Side-chain changes in a minibinder against a Lit family phage exclusion protein

The target, from Enterobacteriaceae: METTDIVRKLFDGVVPERASEIESIANDYDAQFRLIADREGFNLDAGGFSAIQYTSRSMRQMWLFGYAGRQALHCYSSLIVLFKSFGTTLDINEINKIPDQAAEDEAFKSILDAVKDLSTAFHEDDFEWPVAIPDPEKGRPSDSERAAVYDLTCMATAYVFLHELKHVIFSAEGNAPEDPKDEEYLCDQFAKDMMISKIDQYAASSGYPPEKVREGANKFLI

The 64-residue starting binder: MRNKKEQKKFILMLFLKPFIELYPLFNDDFKGFDEDDIKQLVKIFMEELDDDDDDDEELLREAF

Co-folded model of the target and the binder:
């Protein structure tokens, strides 16, 4: 049960107080979190016959997306706020002309290039993990900023799997909403409900007001 | 099964947008960063991820 072990460890880490409940729900609906053979592209979704299928390559892409998100915030956030103070919007083509900005822009683009390279590789083993990005197989980084990226990536990944689990539940019960957008909303609400206590717990351990973290998480989960 | 376009939409909307919304709450360096700023950053990210921006505008409309 190695495939189940990886996703189970994710839930144990992210929502330890509900991991057994989630496993019980999955067992009740014969839902399986199934690692499938390596395939190009991004492959994570509810398949047929109560399976939620994913590739190791896709899990690695989610790690790269987490660090790309951090780099985008680092690279562009101050410029967006600055340009807004002058009544204008940031044009990414114009920021490449700012001398000190070019290196930050290139760092962001290189992470996205890594995602694309991993997506199109013949085999995931042909992909060389970027030296500048923490390797998830080496565990949670020790510095606070990269550890936050690690934690948020884990939370986002767990949310994605919970969202797909609800699709399996709807299919098994035959009671999905008629409108596909309503089904997506309810799958999001299921994932949100399962994770809300972890968001409060994370806010408390980081010293940030739980109300502000919950407000941001509600936007995340919506 | 989602096709590649739908999987991009799923990942960007369920993963990237909320990540960018949550991360600033843990870092004082992002003071003054509001929802319009987040939308602009998500747009930059999506444009760099691939060259087809037609789907990106629809995705942004639905997300914000």
């Amino acid at each position: 049960m190695e495939t189940t072990d990886i996703v189970r460890k994710l839930f144990d880490g992210v929502v330890p107080e509900r991991a057994s409940e989630i496993e019980s729900i999955a067992n009740d609906y014969d839902a399986q979190f199934r690692l499938i053979a390596d395939r190009e592209g991004f492959n994570l979704d509810a398949g047929g016959f109560s399976a939620i299928q994913y590739t190791s390559r896709s899990m690695r892409q989610m790690w790269l997306f987490g660090y790309a998100g951090r780099q985008a915030l680092h690279c562009y956030s101050s410029l967006i706020v600055l340009f807004k103070s002058f009544g204008t919007t940031l044009d990414i083509n114009e920021i490449n002309k700012i001398p000190d900005q070019a290196a930050e822009d290139e760092a962001f683009k290189s992470i996205l290039d890594a995602v694309k390279d991993l997506s199109t590789a013949f085999h995931e083993d042909d992909f060389e993990w970027p030296v500048a990005i923490p390797d998830p197989e080496k565990g949670r980084p020790s510095d606070s900023e990269r550890a936050a990226v690690y934690d948020l990536t884990c939370m986002a990944t767990a949310y994605v799997f919970l969202h797909e689990l609800k699709h399996v539940i709807f299919s098994a019960e035959g009671n999905a909403p008629e409108d596909p957008k309503d089904e997506e909303y309810l799958c999001d609400q299921f994932a949100k409900d399962m994770m809300i206590s972890k968001i409060d717990q994370y806010a408390a351990s980081s010293g940030y007001p739980p109300e502000k973290v919950r407000e941001g998480a509600n936007k995340f989960l919506i | 099964m989602r096709n590649k376009k739908e999987q991009k939409k799923f990942i960007l909307m369920l993963f990237l947008k909320p990540f960018i919304e949550l991360y600033p709450l843990f870092n004082d360096d992002f003071k003054g960063f509001d929802e319009d700023d987040i939308k602009q950053l998500v747009k930059i990210f999506m444009e760099e991820l691939d060259d087809d921006d037609d789907d990106d505008e629809e995705l942004l409309r639905e997300a914000f």

The site was mostly helical. The binder's first helix lay along a largely nonpolar stretch of the target including Phe65, Gly66, Gly69, Leu152 and Ala156, with His163 and Glu164 near one end. A binder loop crossed target Leu73 and Ser77, and the second helix covered target Tyr76, Ile80 and Phe108. All structures and outcomes here were computed, and none was checked by experiment. Each variant was built on, and compared with, the best design so far, called the incumbent.

Binder Phe10Lys greatly increased predicted affinity and was carried forward. The phenylalanine had rested on target Val160, whereas the lysine lightly touched target Glu164, His167 and Glu184, and binder Ile11 took over at Val160. A positive charge probably suited this acidic corner, although binder Arg2 lost its salt bridge to Glu164.

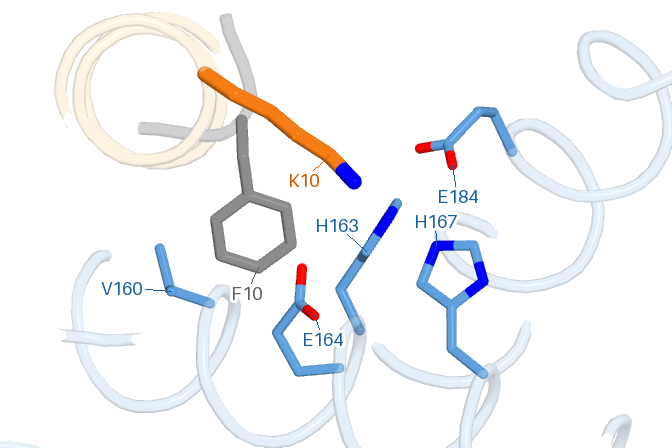
Phe10Lys, with the old side chain gray, the new one orange, and target residues including Val160, Glu164, His167 and Glu184 blue. These views use one predicted model apiece and draw its polar contacts as dashes; the description keeps to bonds found in a majority of the models.

With Phe26Leu, the binder ranked lower, so the incumbent stayed. Leucine still met target Ala148 and Leu152 but no longer reached Asp151, Met155, Tyr202 or Tyr208. It was apparently too small to span the surface the ring had covered.

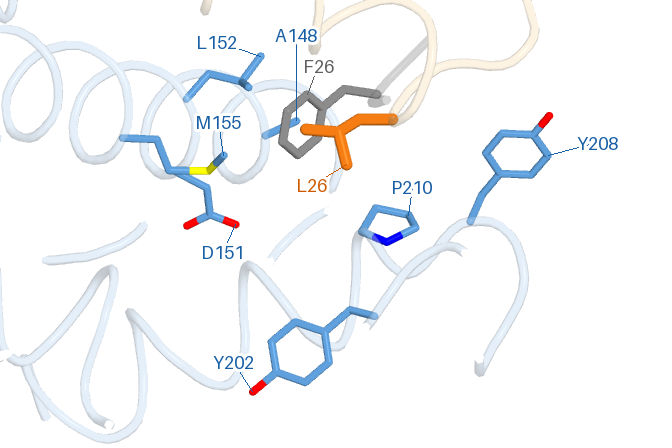
Phe26Leu beside target Ala148, Leu152, Met155, Tyr202 and Tyr208.

Phe15Met was predicted to be very harmful. The binder's ring had sat among target Met62, Phe65, Gly66, Thr153 and Ala156, and the variant could not be placed reliably on the target. Glycine and alanine leave room on a helix face, which a flat, rigid ring may have filled better than a flexible chain.

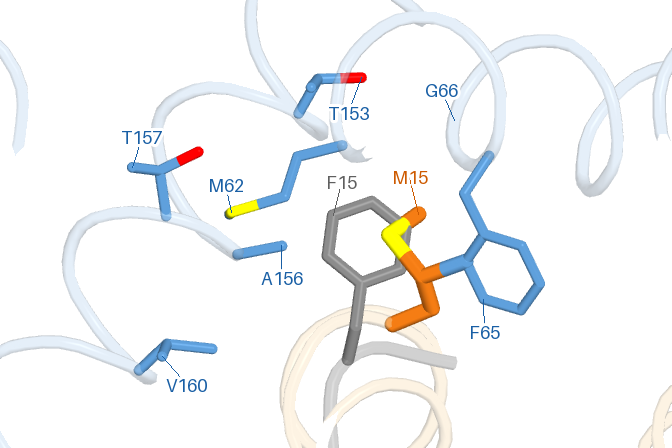
Phe15Met with target Met62, Phe65, Gly66, Thr153 and Ala156.

Leu14Thr and Asp37Asn together ranked higher and joined the incumbent. Binder Leu14 had contacted target His163, and the smaller threonine added Tyr159 and Val160, while binder Lys17 gained a salt bridge to target Asp188. Asn37 stayed on target Ile80 but gave up the aspartate's salt bridge to Lys84. The first helix may have settled more snugly, though neither change was tried alone.

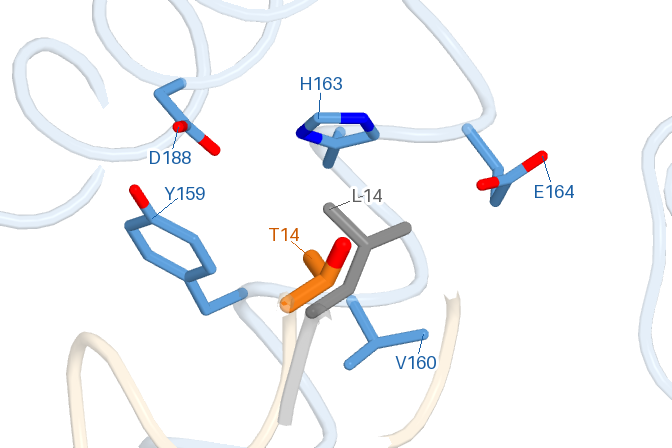
Leu14Thr near target Tyr159, Val160, His163 and Asp188.

Predicted affinity decreased sharply with Tyr23Phe and Asp34Glu. Binder Phe23 still lay against target Arg70, Leu73 and Leu152 but, lacking the hydroxyl, lost the hydrogen bond to Arg70. Binder Glu34 preserved the salt bridge to target Lys84. The hydroxyl was a plausible cause, but the longer acid could also have contributed.

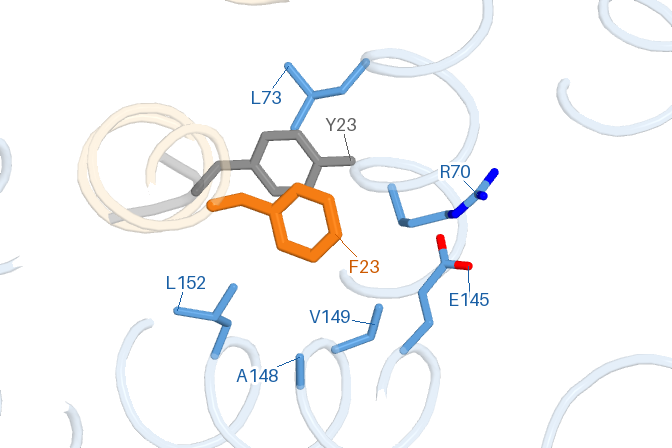
Tyr23Phe with target Arg70, Leu73 and Leu152.

The combination of Leu12Met, Phe26Trp and Asp34Gln ranked far lower, and the binder shifted on the target. Met12 only grazed target Phe65, Trp26 lost the phenylalanine's hold on target Ala148, Leu152 and Tyr202, and neutral Gln34 lost the salt bridge to target Lys84. Tryptophan may have been too bulky, but its effect could not be separated from the others.

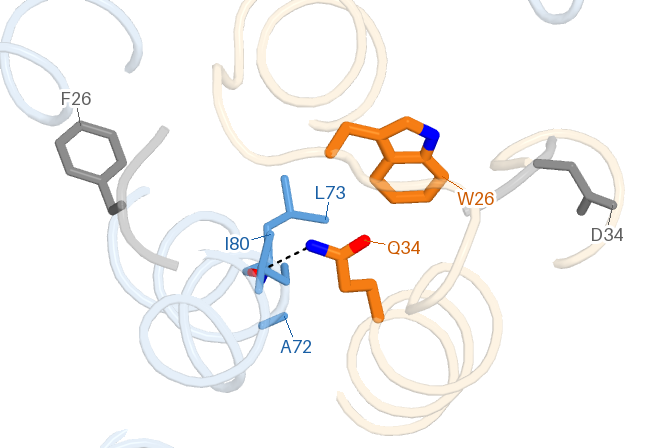
Phe26Trp and Asp34Gln near target Ala72, Leu73 and Ile80, with the old binder overlaid on the new pose.

Phe30Tyr, in the binder's loop, decreased predicted affinity. Both rings lay on target Leu73 and Ser77, so the local contacts did not explain the result. Farther away, binder Lys17 lost its salt bridge to target Asp188 and came near the like charge of target Lys192.

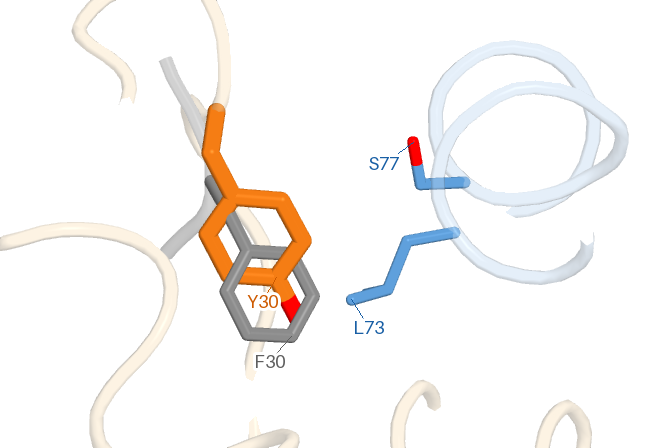
Phe30Tyr beside target Leu73 and Ser77.

A variant with Glu21His and Asn37His ranked much lower. Binder His21 met target Lys219 and Phe220, where the glutamate had only brushed Phe220, and His37 added target Ser77 to the existing Ile80 contact. Binder Phe33 lost Ile80, perhaps through crowding, but the contacts gave no clear reason for so large a drop.

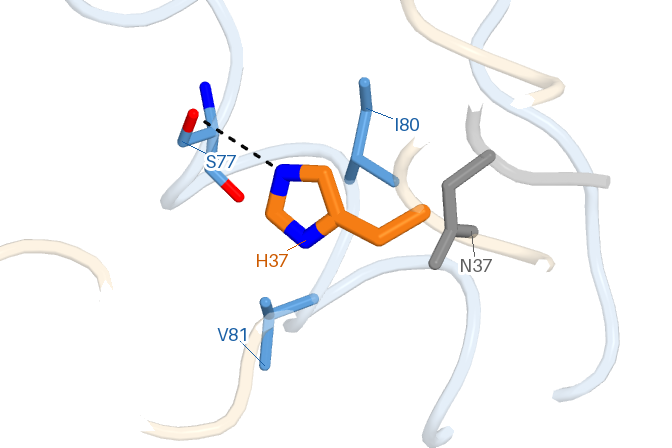
Asn37His with target Ser77, Ile80 and Val81, the old binder superimposed on the new pose.

Phe30Leu, Asp36Asn and Phe45Val were together predicted to be severely harmful, and no dependable binding arrangement emerged. The changes removed the binder's ring over target Leu73 and Ser77, a salt bridge to target Lys84, and another ring among target Ala68, Gly69, Phe108 and Leu112. Valine, small and a poor helix former, seemed an unlikely substitute there, though it was not tested separately.

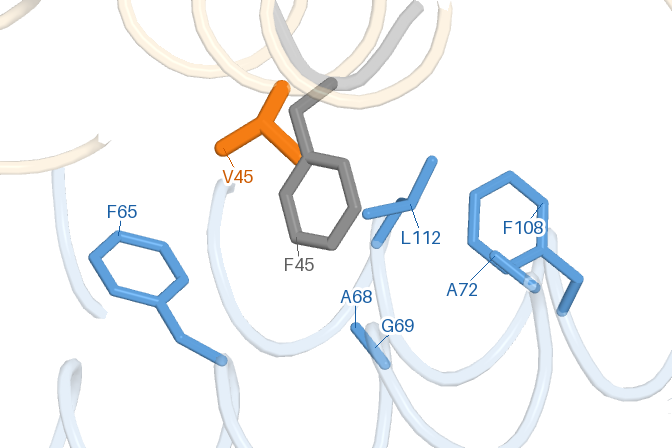
Phe45Val with target Ala68, Gly69, Phe108 and Leu112.

Predicted affinity increased with Phe33Leu, Glu48Lys and Glu62Leu, and all three were carried forward. Binder Lys48 stayed on target Ile92, traded other glutamate contacts for Phe108 and formed a salt bridge to Asp105. Leu62, in the third helix, reached target Pro180 and Lys181, where the glutamate had made no lasting contact. Leu33 kept target Ser77 but let go of Leu73, Ile80 and Val81. The new charge pair and nonpolar contact may have outweighed those losses.

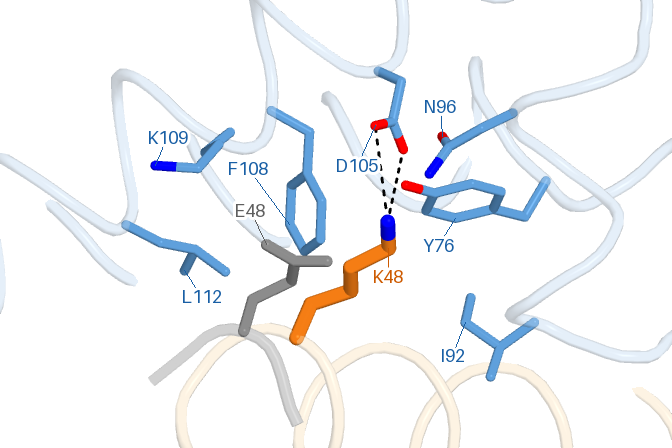
Glu48Lys among target Ile92, Asp105, Phe108 and Lys109.

Leu22Gly with Phe30Tyr ranked lower than the new incumbent. Binder Leu22 had covered target Leu152 and Phe220, whereas glycine scarcely reached Leu152. Tyr30 retained the ring's contacts with target Leu73, His74 and Ser77. Glycine could have left a gap and loosened the helix, but Phe30Tyr had already ranked lower by itself.

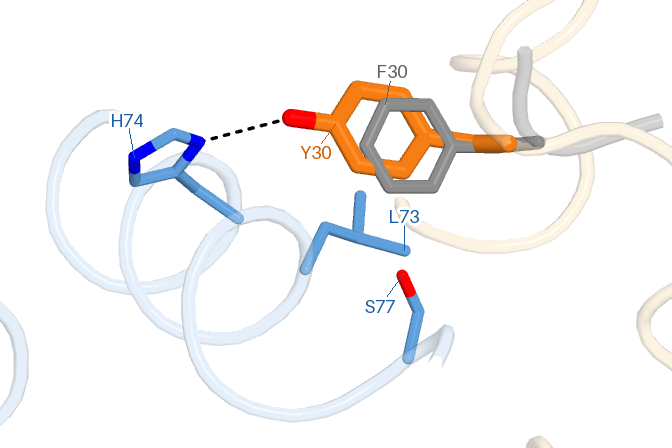
Phe30Tyr against target Leu73, His74 and Ser77.

Pairing Pro18Ala with Phe30Tyr was predicted to be harmless but no improvement, so the incumbent remained. Binder Ala18 kept target Ala156 and Tyr159 but lost Phe220, and Tyr30 lost target His74. Alanine, which favors helices, might have offset a cost from the tyrosine, or the tyrosine might have mattered less in this incumbent.

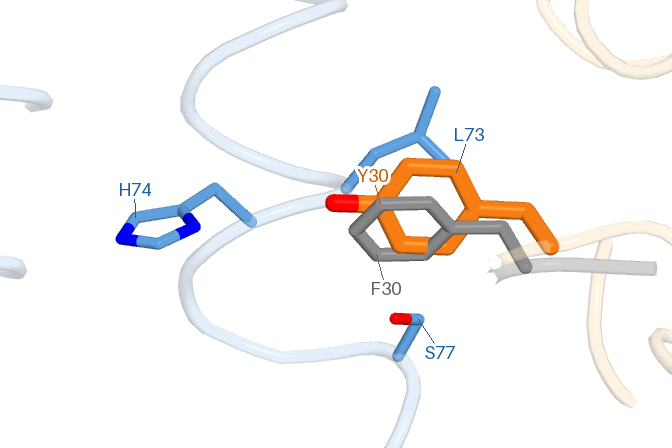
Phe30Tyr alongside target Leu73, His74 and Ser77.

Ile20Phe left predicted affinity essentially unchanged and was not kept. The binder's new ring stayed on target Leu73 and added Gly69. The position seemed to have room for a larger nonpolar side chain without rewarding it.

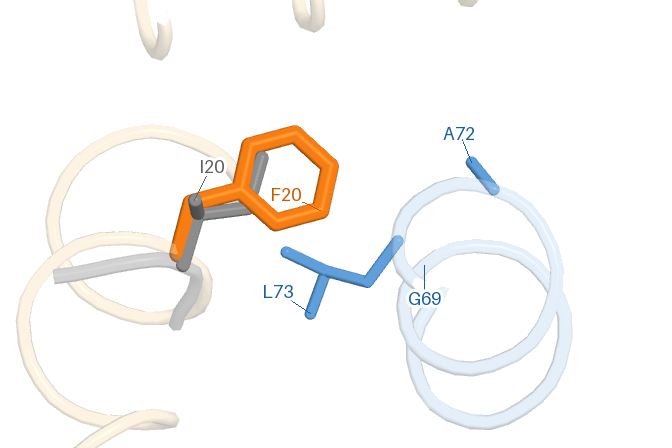
Ile20Phe near target Gly69, Ala72 and Leu73.

Gln7Met and Phe19Ile brought a large decrease in predicted affinity. Binder Met7 exchanged the glutamine's contact with target Asp45 for Phe42 and Phe65. Phe19 had spanned target Gly66, Gly69, Arg70, Val149, Leu152, Thr153 and Ala156, of which isoleucine retained only Leu152. Emptying that pocket seemed the likelier cause, although the changes came together.

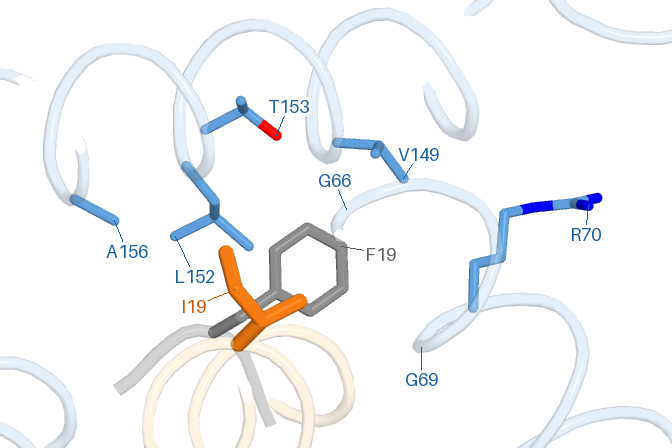
Phe19Ile with target Gly66, Gly69, Val149, Leu152 and Ala156.

The binder ranked far lower with Lys10Val, Asp36Tyr and Glu47Arg. In the incumbent, Lys10 formed salt bridges to target Glu164 and Glu184 and a hydrogen bond to His167, all of which valine lost. Tyr36 leaned on target Lys84 without the aspartate's salt bridge, and residue 47 hardly met target Ile92 in either form. The lost charge pairs probably mattered, consistent with the earlier gain from Phe10Lys.

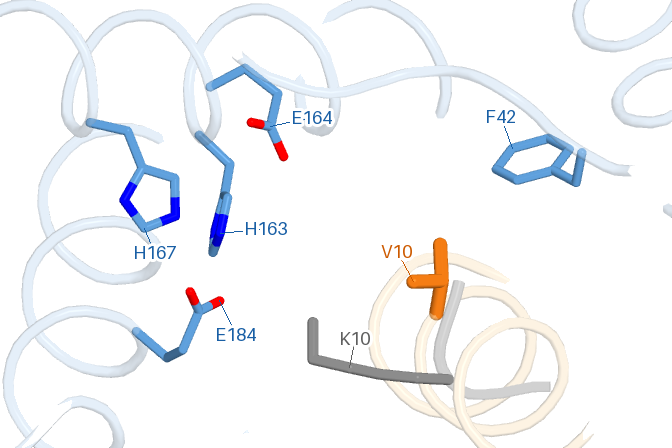
Lys10Val near target Glu164, His167 and Glu184.

Lys4Trp, Pro18Val and Leu41Lys were jointly predicted to be very harmful, and the binding pose moved. Binder Trp4 swapped a hydrogen bond to target Asn43 and an unfavorable approach to Arg39 for contacts with Gly41, Phe42 and Ser119. Val18 lost target Tyr159. Leu41 had nestled among target Ala72, Leu73, Tyr76 and Ile80, but lysine kept only Tyr76. A charge in that nonpolar patch was a plausible, though unisolated, cause.

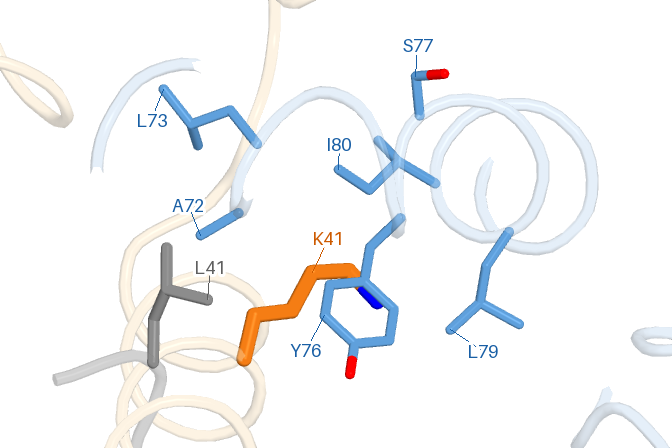
Leu41Lys with target Ala72, Leu73, Tyr76 and Ile80.

Predicted affinity decreased steeply with Phe19Gln, Asp36Gln and Phe45Ile, and the binder again moved. Polar Gln19 touched only target Gly66 in the ring's former pocket, and Gln36 lost the salt bridge to target Lys84. Ile45 kept target Phe108 and gained Ala72 but left Phe65, Ala68, Gly69 and Leu112. The result fitted earlier signs that positions 19 and 45 needed large rings, without apportioning the loss.

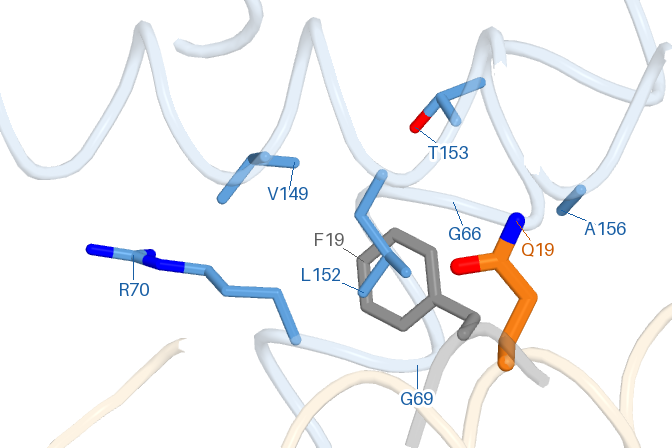
Phe19Gln among target Gly66, Gly69, Arg70, Leu152 and Ala156.

The best design carried Phe10Lys, Leu14Thr, Phe33Leu, Asp37Asn, Glu48Lys and Glu62Leu. It ranked far higher than the start, and its interface was predicted with confidence.

Its sequence: MRNKKEQKKKILMTFLKPFIELYPLFNDDFKGLDEDNIKQLVKIFMEKLDDDDDDDEELLRLAF

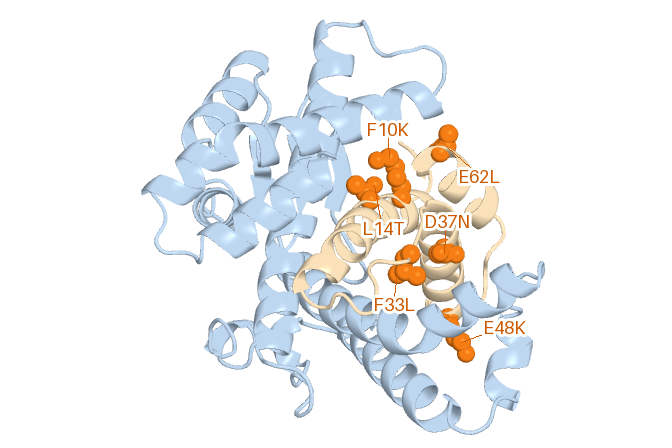
The final complex, with the target pale blue, the binder pale orange and the side chains that differ from the start as orange spheres.

Overall, the predictions favored an aromatic core, with binder Phe15 and Phe19 filling the space around target Gly66 and Ala156, Phe26 on target Leu152, and Phe45 by target Phe108. Single changes supported Phe15 and Phe26, while the case for Phe19 and Phe45 came from combinations. So did the case for keeping binder Leu22 and Leu41 on their nonpolar patches and Tyr23 with its hydroxyl near target Arg70 and His74.

Around that core, the predictions favored complementary charges, most clearly binder Lys10 facing target Glu164 and Glu184. Lys48 near target Asp105 and Asp34 and Asp36 near target Lys84 fitted the pattern less directly, and the charge at binder position 37 proved dispensable. Thr14, Leu33 and Leu62 belonged to helpful combinations, and position 20 accepted a ring. The changes the predictions argued against were shrinking the core rings, putting polar or charged groups in nonpolar pockets, and adding bulk merely to touch more of the target.